Antibody Fv variants against 50S ribosomal protein L23

The target was 50S ribosomal protein L23 from Ignisphaera: MNNEESRIVDKNKTVISFVTTEKAYLLAEKYNYIVIKTYRSVNKKQIKEFIEKSYNVKVVKVNTLIDRDGYKKAYVKLAPEYRALDIMERTSR

The starting Fv, numbered sequentially along each chain, was: VH: QVQLVQSGAEVKKPGASVKVSCKASGYSITDWAMNWMRQAPGQGLEWMGWIAGYDGSIKYADKFQGRVTFTLDTSISTAYMELSRLRSDDTAVYYCARARYGGPAFAYWGQGTLVTVSS VL: DVVMTQSPLSLPVTLGQPASISCRSSQSLDDIFLLYRFHWYLQKPGQSPQLLIYKVSDRASGVPDRFSGSGSGTDFTLKISRVEAEDVGVYYCMQAFPNSPTFGQGTKLEIK

Predicted structure:
Amino acid sequence: MNNEESRIVDKNKTVISFVTTEKAYLLAEKYNYIVIKTYRSVNKKQIKEFIEKSYNVKVVKVNTLIDRDGYKKAYVKLAPEYRALDIMERTSR
Amino acid sequence: QVQLVQSGAEVKKPGASVKVSCKASGYSITDWAMNWMRQAPGQGLEWMGWIAGYDGSIKYADKFQGRVTFTLDTSISTAYMELSRLRSDDTAVYYCARARYGGPAFAYWGQGTLVTVSS
Amino acid sequence: DVVMTQSPLSLPVTLGQPASISCRSSQSLDDIFLLYRFHWYLQKPGQSPQLLIYKVSDRASGVPDRFSGSGSGTDFTLKISRVEAEDVGVYYCMQAFPNSPTFGQGTKLEIK
Repeated sequence: MNNEESRIVDKNKTVISFVTTEKAYLLAEKYNYIVIKTYRSVNKKQIKEFIEKSYNVKVVKVNTLIDRDGYKKAYVKLAPEYRALDIMERTSR
Repeated sequence: QVQLVQSGAEVKKPGASVKVSCKASGYSITDWAMNWMRQAPGQGLEWMGWIAGYDGSIKYADKFQGRVTFTLDTSISTAYMELSRLRSDDTAVYYCARARYGGPAFAYWGQGTLVTVSS
Repeated sequence: DVVMTQSPLSLPVTLGQPASISCRSSQSLDDIFLLYRFHWYLQKPGQSPQLLIYKVSDRASGVPDRFSGSGSGTDFTLKISRVEAEDVGVYYCMQAFPNSPTFGQGTKLEIK
């Protein structure tokens, strides 16, 4: 597959929501992470591609865990040229 | 304070290669991308590409694809740009630059390296 | 590639008078993260370029408040409220991300 596969990954199919707790804002401010909730079936590559394409940023790494509610929580670190807080402020409306 | 110090001016003949160094201080080059630009005499700025220290990825501008190579030596905090098969229209001042935090605008520039390509 | 077109290319100005530089892009720079895509640089005589305004309107560190930037879509403007002798040089606009960066042709500001 090629770049077209990465372009069809969108928010409705990849990301359920952004986590906007006080802790999530601290991670954004201090470590440049955004935190998202997604389905268990969504892998790190899909998350990276979705975030990079949707928000025009570079993703350095993605870490995931399965939360107590059965959904996947992803910690997405952005390159320092981009601010995680800028993304969170635009999506928290 | 971030500083970028480049190697000295060079005179080259057509067909040769040139390798320009950019030594970084005041930050870790493994955490950032390094960008390269050039400026021909009396002309504007032209982006050549970047190399990212944080994941090793590289982007070359289409115009330079196949002739330019970016490398990093993290042990001496130095970025390199090598341009091969030089032509007279490669005569320019070459710059390294790093973006600011929180915006991909080039906040830190090296002093420039003049490369002259003449017969 | 996105073409950035500056106007004017030469700008003689009397000390203390205002100056205005226009930059137009060949395609809209509007997106969800508009603010990352457009910046201004000043290259003083004999020096490297220096960041002047980033994200359309934010002044870089040490840039006096007589410099202001504005714009959206395809049209962007740099204004200097009162030109000083230290403002001489060539001004470049630049668009970046998600496209490969491209610069305007430059506007040479000179004191009459």

All structures and binding outcomes were computed predictions, and none was measured.

The first variant was VH D55->P/VL L35->E. VH D55 had formed a salt bridge with target K58, while VL L35 had grazed target R90. The variant ranked worse than the starting design, which remained the parent. It could not be placed reliably on the target. Losing the salt bridge or constraining the loop with proline may have mattered, but the swaps were not separated.

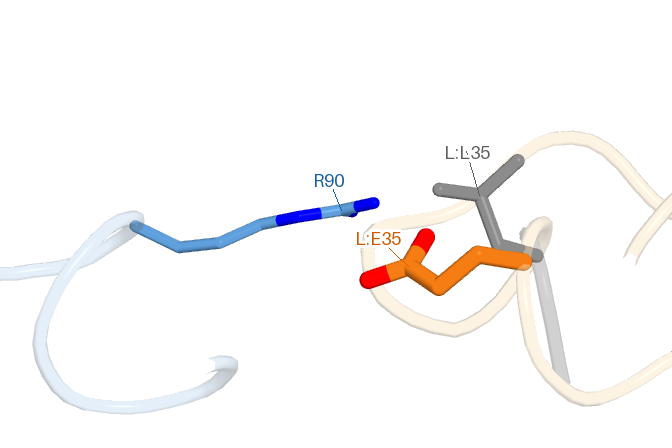
VL L35->E near target R90, overlaid on the parent's pose, with the old side chain gray, the new one orange and target residues blue. In every panel, a dashed line is a polar contact in that particular model; the text goes by what most predictions agree on, which may be fewer bonds.

VL D31->N altered a CDR-L1 residue that hydrogen-bonded to target N56. The swap was predicted to be damaging, and the binding pose became uncertain. Since asparagine can also form hydrogen bonds, the aspartate's charge may have mattered in this parent.

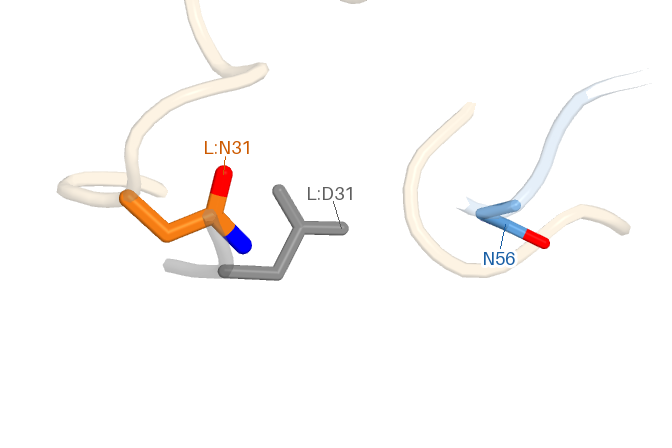
VL D31->N beside target N56.

VL I32->V shortened a residue whose backbone hydrogen-bonded to target R90. This variant ranked level with the parent and was not kept. Valine made only marginal contact with R90, suggesting that the bond was dispensable.

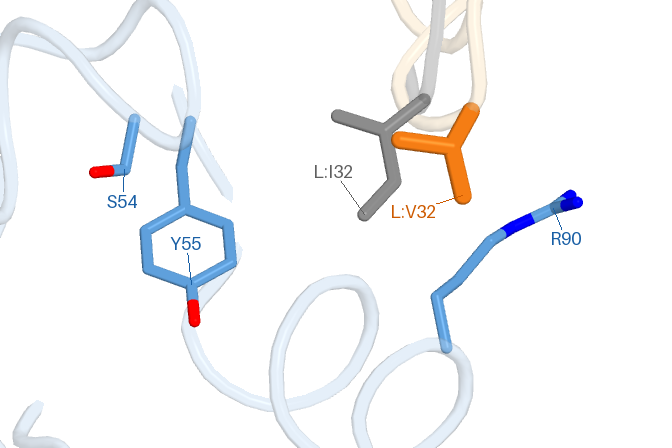
VL I32->V with target S54, Y55 and R90.

In CDR-H3, VH G102->A added a methyl group where glycine shared a backbone hydrogen bond with target P80. The result was a poorer predicted binder with no dependable pose. The position may lack room for a side chain, or need a backbone shape that favors glycine.

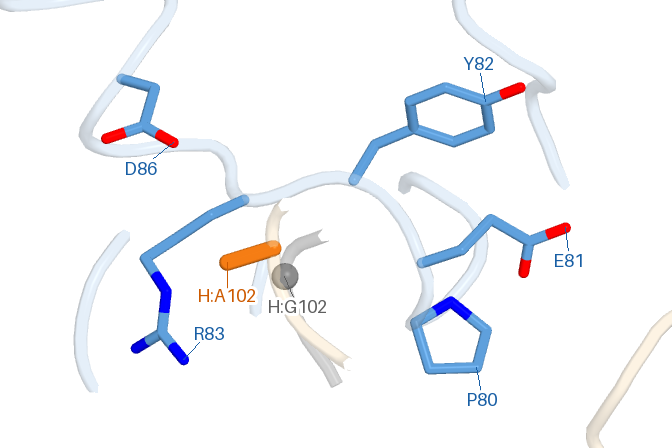
VH G102->A with target P80 to R83 and D86.

VH G103->A made the same change one residue along, where the backbone bonded to that of target E81. It ranked far better and became the parent. Alanine kept the bond, while VH Y54 lost its packing against target P80, and VH Y101 against target R83. These contacts did not explain the gain, although alanine may have steadied the loop in a shape suited to the target.

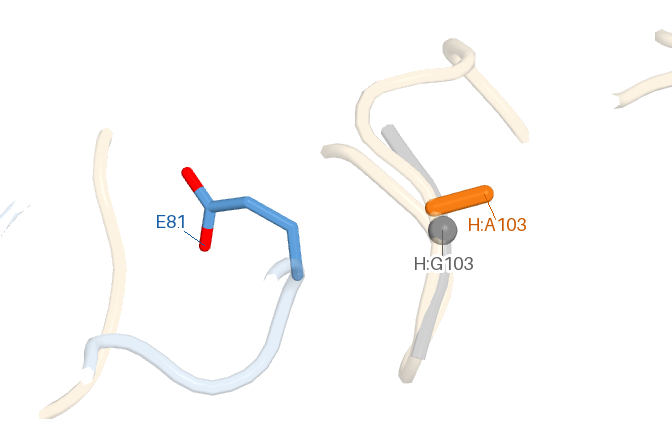
VH G103->A beside target E81.

VH Y54->L/VH G102->Y replaced both a CDR-H2 ring lying against target K58, V60 and A79 and the glycine bonded to target P80. The pair was predicted to be severely damaging. No reliable complex emerged, and loss of the ring, crowding at the glycine site or both could have been responsible.

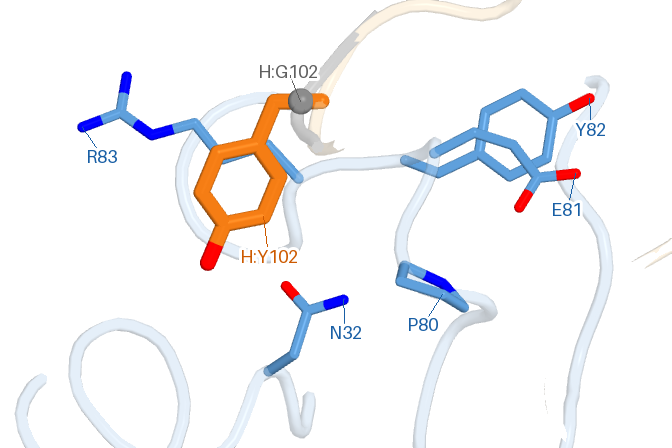
VH G102->Y with target N32 and P80 to R83.

VH D55->L/VH G102->D changed the same glycine along with an aspartate that now only brushed target K48 and V59. This variant ranked far worse, and its placement was uncertain. Neither swap was isolated, but every replacement of VH G102 had accompanied a decline, consistent with a need for glycine.

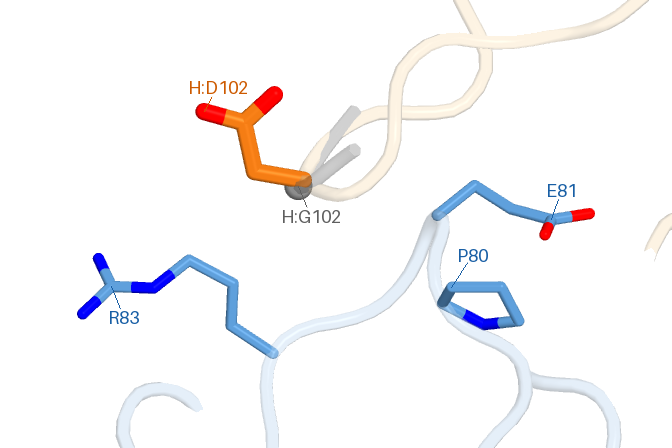
VH G102->D overlaid on the parent's pose, with target P80, E81 and R83.

VL L35->N put a polar amide where leucine rested against target D86. The swap was predicted to be tolerated, and the parent was retained. Asparagine made no lasting target contact, and the backbone bond from VL I32 to target R90 disappeared, so neither interaction seemed essential.

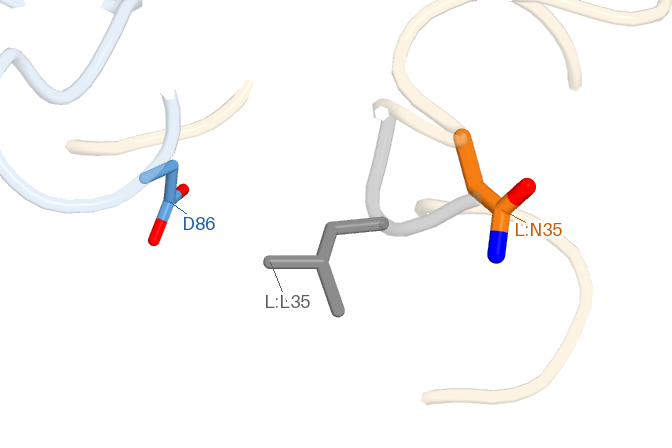
VL L35->N near target D86.

VH Y54->S removed the ring that covered target K58, V60 and A79. This alone gave a far poorer predicted binder. Serine scarcely reached K58, and was probably too small to cover the nonpolar patch formed by valine, alanine and the lysine's carbon chain.

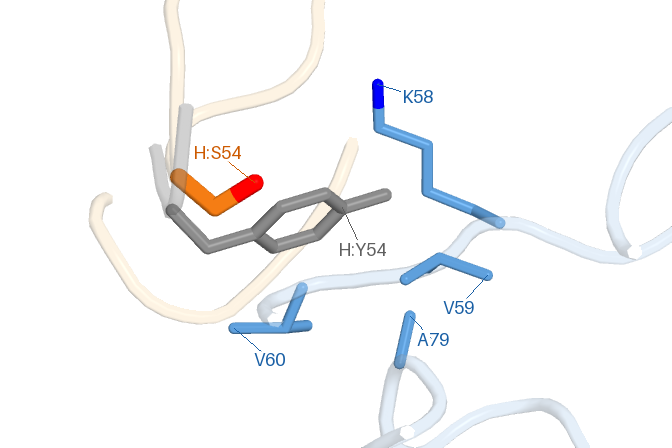
VH Y54->S with target K58, V59, V60 and A79.

The next variant was VH R100->H/VL I32->V. The arginine had lightly touched target P80 and E81, and the isoleucine had packed against target Y55 while bonding through its backbone to target R90. The combination ranked worse. Histidine only grazed E81, and valine kept the bond but not the packing. Because the valine swap had been tolerated in an earlier parent, histidine was the likelier cause.

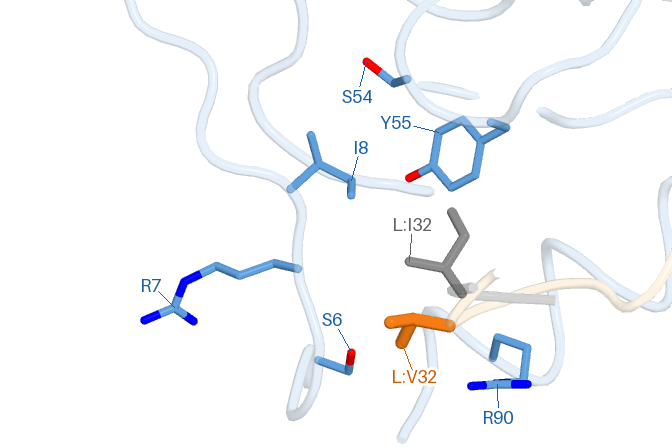
VL I32->V with target S6 to I8, S54, Y55 and R90.

VL F33->N/VL Y36->N exchanged two CDR-L1 rings for small amides. The phenylalanine had lain against target Y55, D86 and I87. The tyrosine had packed on target Y82 and hydrogen-bonded to target D86 and the R83 backbone. Together the swaps were predicted to be advantageous, and both were carried forward. VL N33 only skimmed target Y55 and R90, and VL N36 had no stable contact, but the pose shifted. VL R37 now bonded to the backbones of target Y55 and N56 and packed against N56, while VH Y54 lost its packing on target K58. The smaller side chains may have let the Fv settle where the arginine could reach backbone carbonyls.

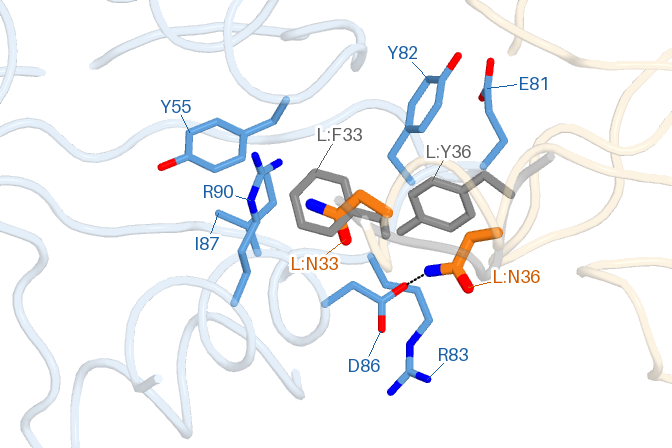
VL F33->N/VL Y36->N with target Y55, Y82, R83, D86, I87 and R90.

In CDR-H1, VH W32->Y replaced a tryptophan that rested on target P80. The variant ranked far worse than its new parent. Tyrosine still met P80, and VL I32 gained packing on target R90, but VH P104 lost its contact with target E81, VL P98 its contact with target V57, and VL R37 its bond to target Y55. The larger indole may therefore have helped to orient both chains.

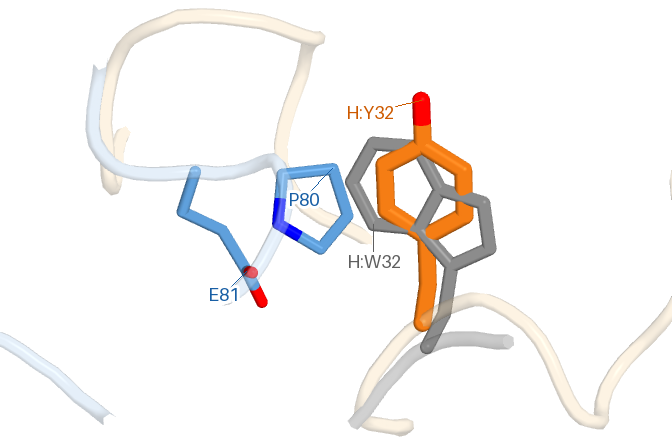
VH W32->Y with target P80 and E81.

VL D31->G/VL N33->Y changed an aspartate that no longer held a steady contact and an asparagine at the fringe of target Y55 and R90. A poorer predicted binder resulted. Glycine made no stable contact, yet tyrosine packed against target Y55, I87 and R90, and VH Y54 regained target K58. The added contacts did not account for the decline. Glycine may have loosened the loop, or the ring may have opposed the shifted pose.

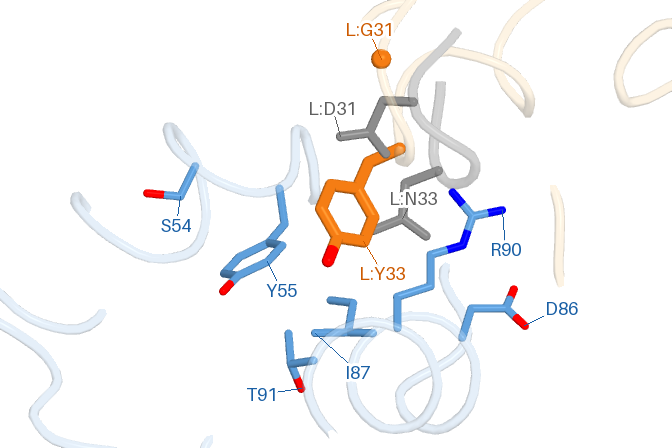
VL D31->G/VL N33->Y with target Y55, D86, I87 and R90.

VH Y54->F removed the hydroxyl from the ring lying on target V60 and A79. It was predicted to be tolerated but was not adopted. Phenylalanine covered both residues as well as target K58. Set beside the serine result, this suggested that the ring mattered and the hydroxyl contributed little.

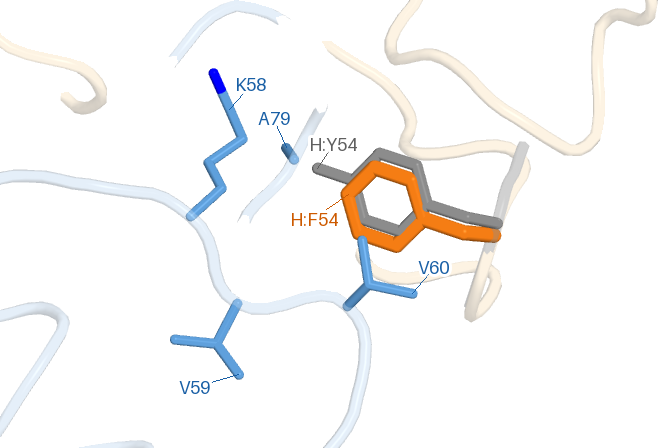
VH Y54->F with target K58, V59, V60 and A79.

VH A33->S/VH Y101->E altered an alanine without a persistent contact and a tyrosine packed against target P80. The variant ranked better and became the parent. Serine hydrogen-bonded to target K58, glutamate hardly touched P80, and VL N33 gained packing against target R90. A hydroxyl partner for the lysine was a plausible source of the gain, although neither swap was tested alone.

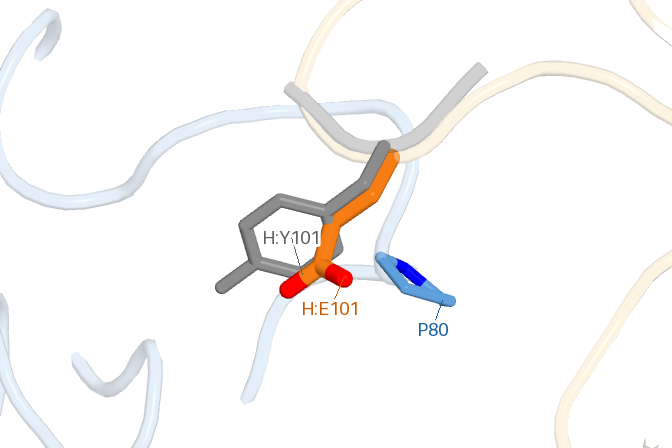
VH Y101->E beside target P80.

VL N33->S/VL L34->F replaced the asparagine lying against target R90 and a leucine that grazed target N56. The ranking was essentially unchanged, so the parent stood. Serine brushed target Y55 and R90, phenylalanine only just reached R90, and VL R37 lost its packing on target Y82. Close packing by this stretch of CDR-L1 appeared to count for little.

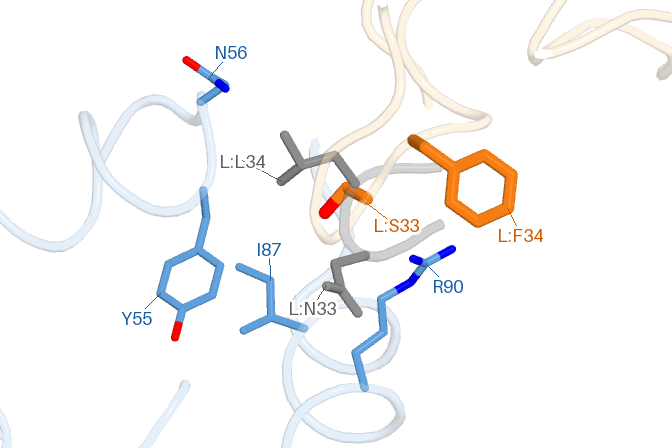
VL N33->S/VL L34->F with target Y55, N56, I87 and R90.

The best design overall carried VH A33->S/VH Y101->E/VH G103->A/VL F33->N/VL Y36->N. It ranked far better than the start, and its interface was predicted with confidence.

Its sequence was: VH: QVQLVQSGAEVKKPGASVKVSCKASGYSITDWSMNWMRQAPGQGLEWMGWIAGYDGSIKYADKFQGRVTFTLDTSISTAYMELSRLRSDDTAVYYCARAREGAPAFAYWGQGTLVTVSS VL: DVVMTQSPLSLPVTLGQPASISCRSSQSLDDINLLNRFHWYLQKPGQSPQLLIYKVSDRASGVPDRFSGSGSGTDFTLKISRVEAEDVGVYYCMQAFPNSPTFGQGTKLEIK

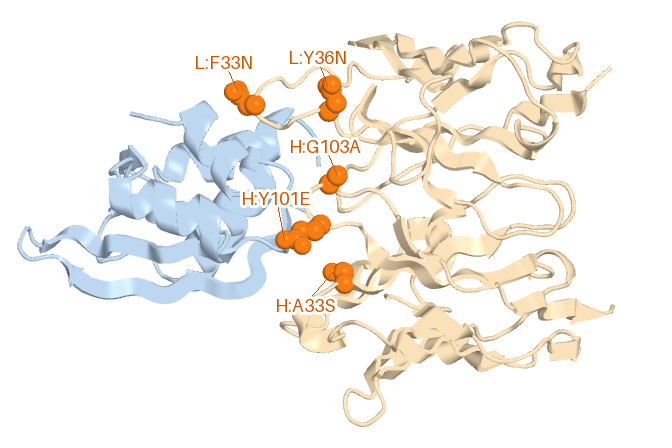
The whole complex, with the target pale blue, the binder pale orange and side chains that differ from the start as orange spheres.

Taken together, the predictions favored a binder that held the target's P80 to Y82 loop largely through backbone hydrogen bonds, with glycine at VH 102 and alanine at VH 103, supported by packing from VH W32 and VH P104. They favored an aromatic ring at VH 54 over target V60 and A79. Nearby, the best design paired the target's lysines with polar partners, VH S33 with K58 and VH D55 with K48, although the serine's benefit was seen only alongside VH E101. On the light chain, the predictions preferred small polar residues at VL 33 and 36, taken as a pair, with VL R37 bonding to the backbone of target Y55 and N56. They disfavored the side chains tried at VH 102, a smaller ring at VH 32 and loss of the ring at VH 54, and they gave reason for caution in replacing VL D31 or VH R100. More aromatic contact from CDR-L1 did not in itself signal a better predicted binder.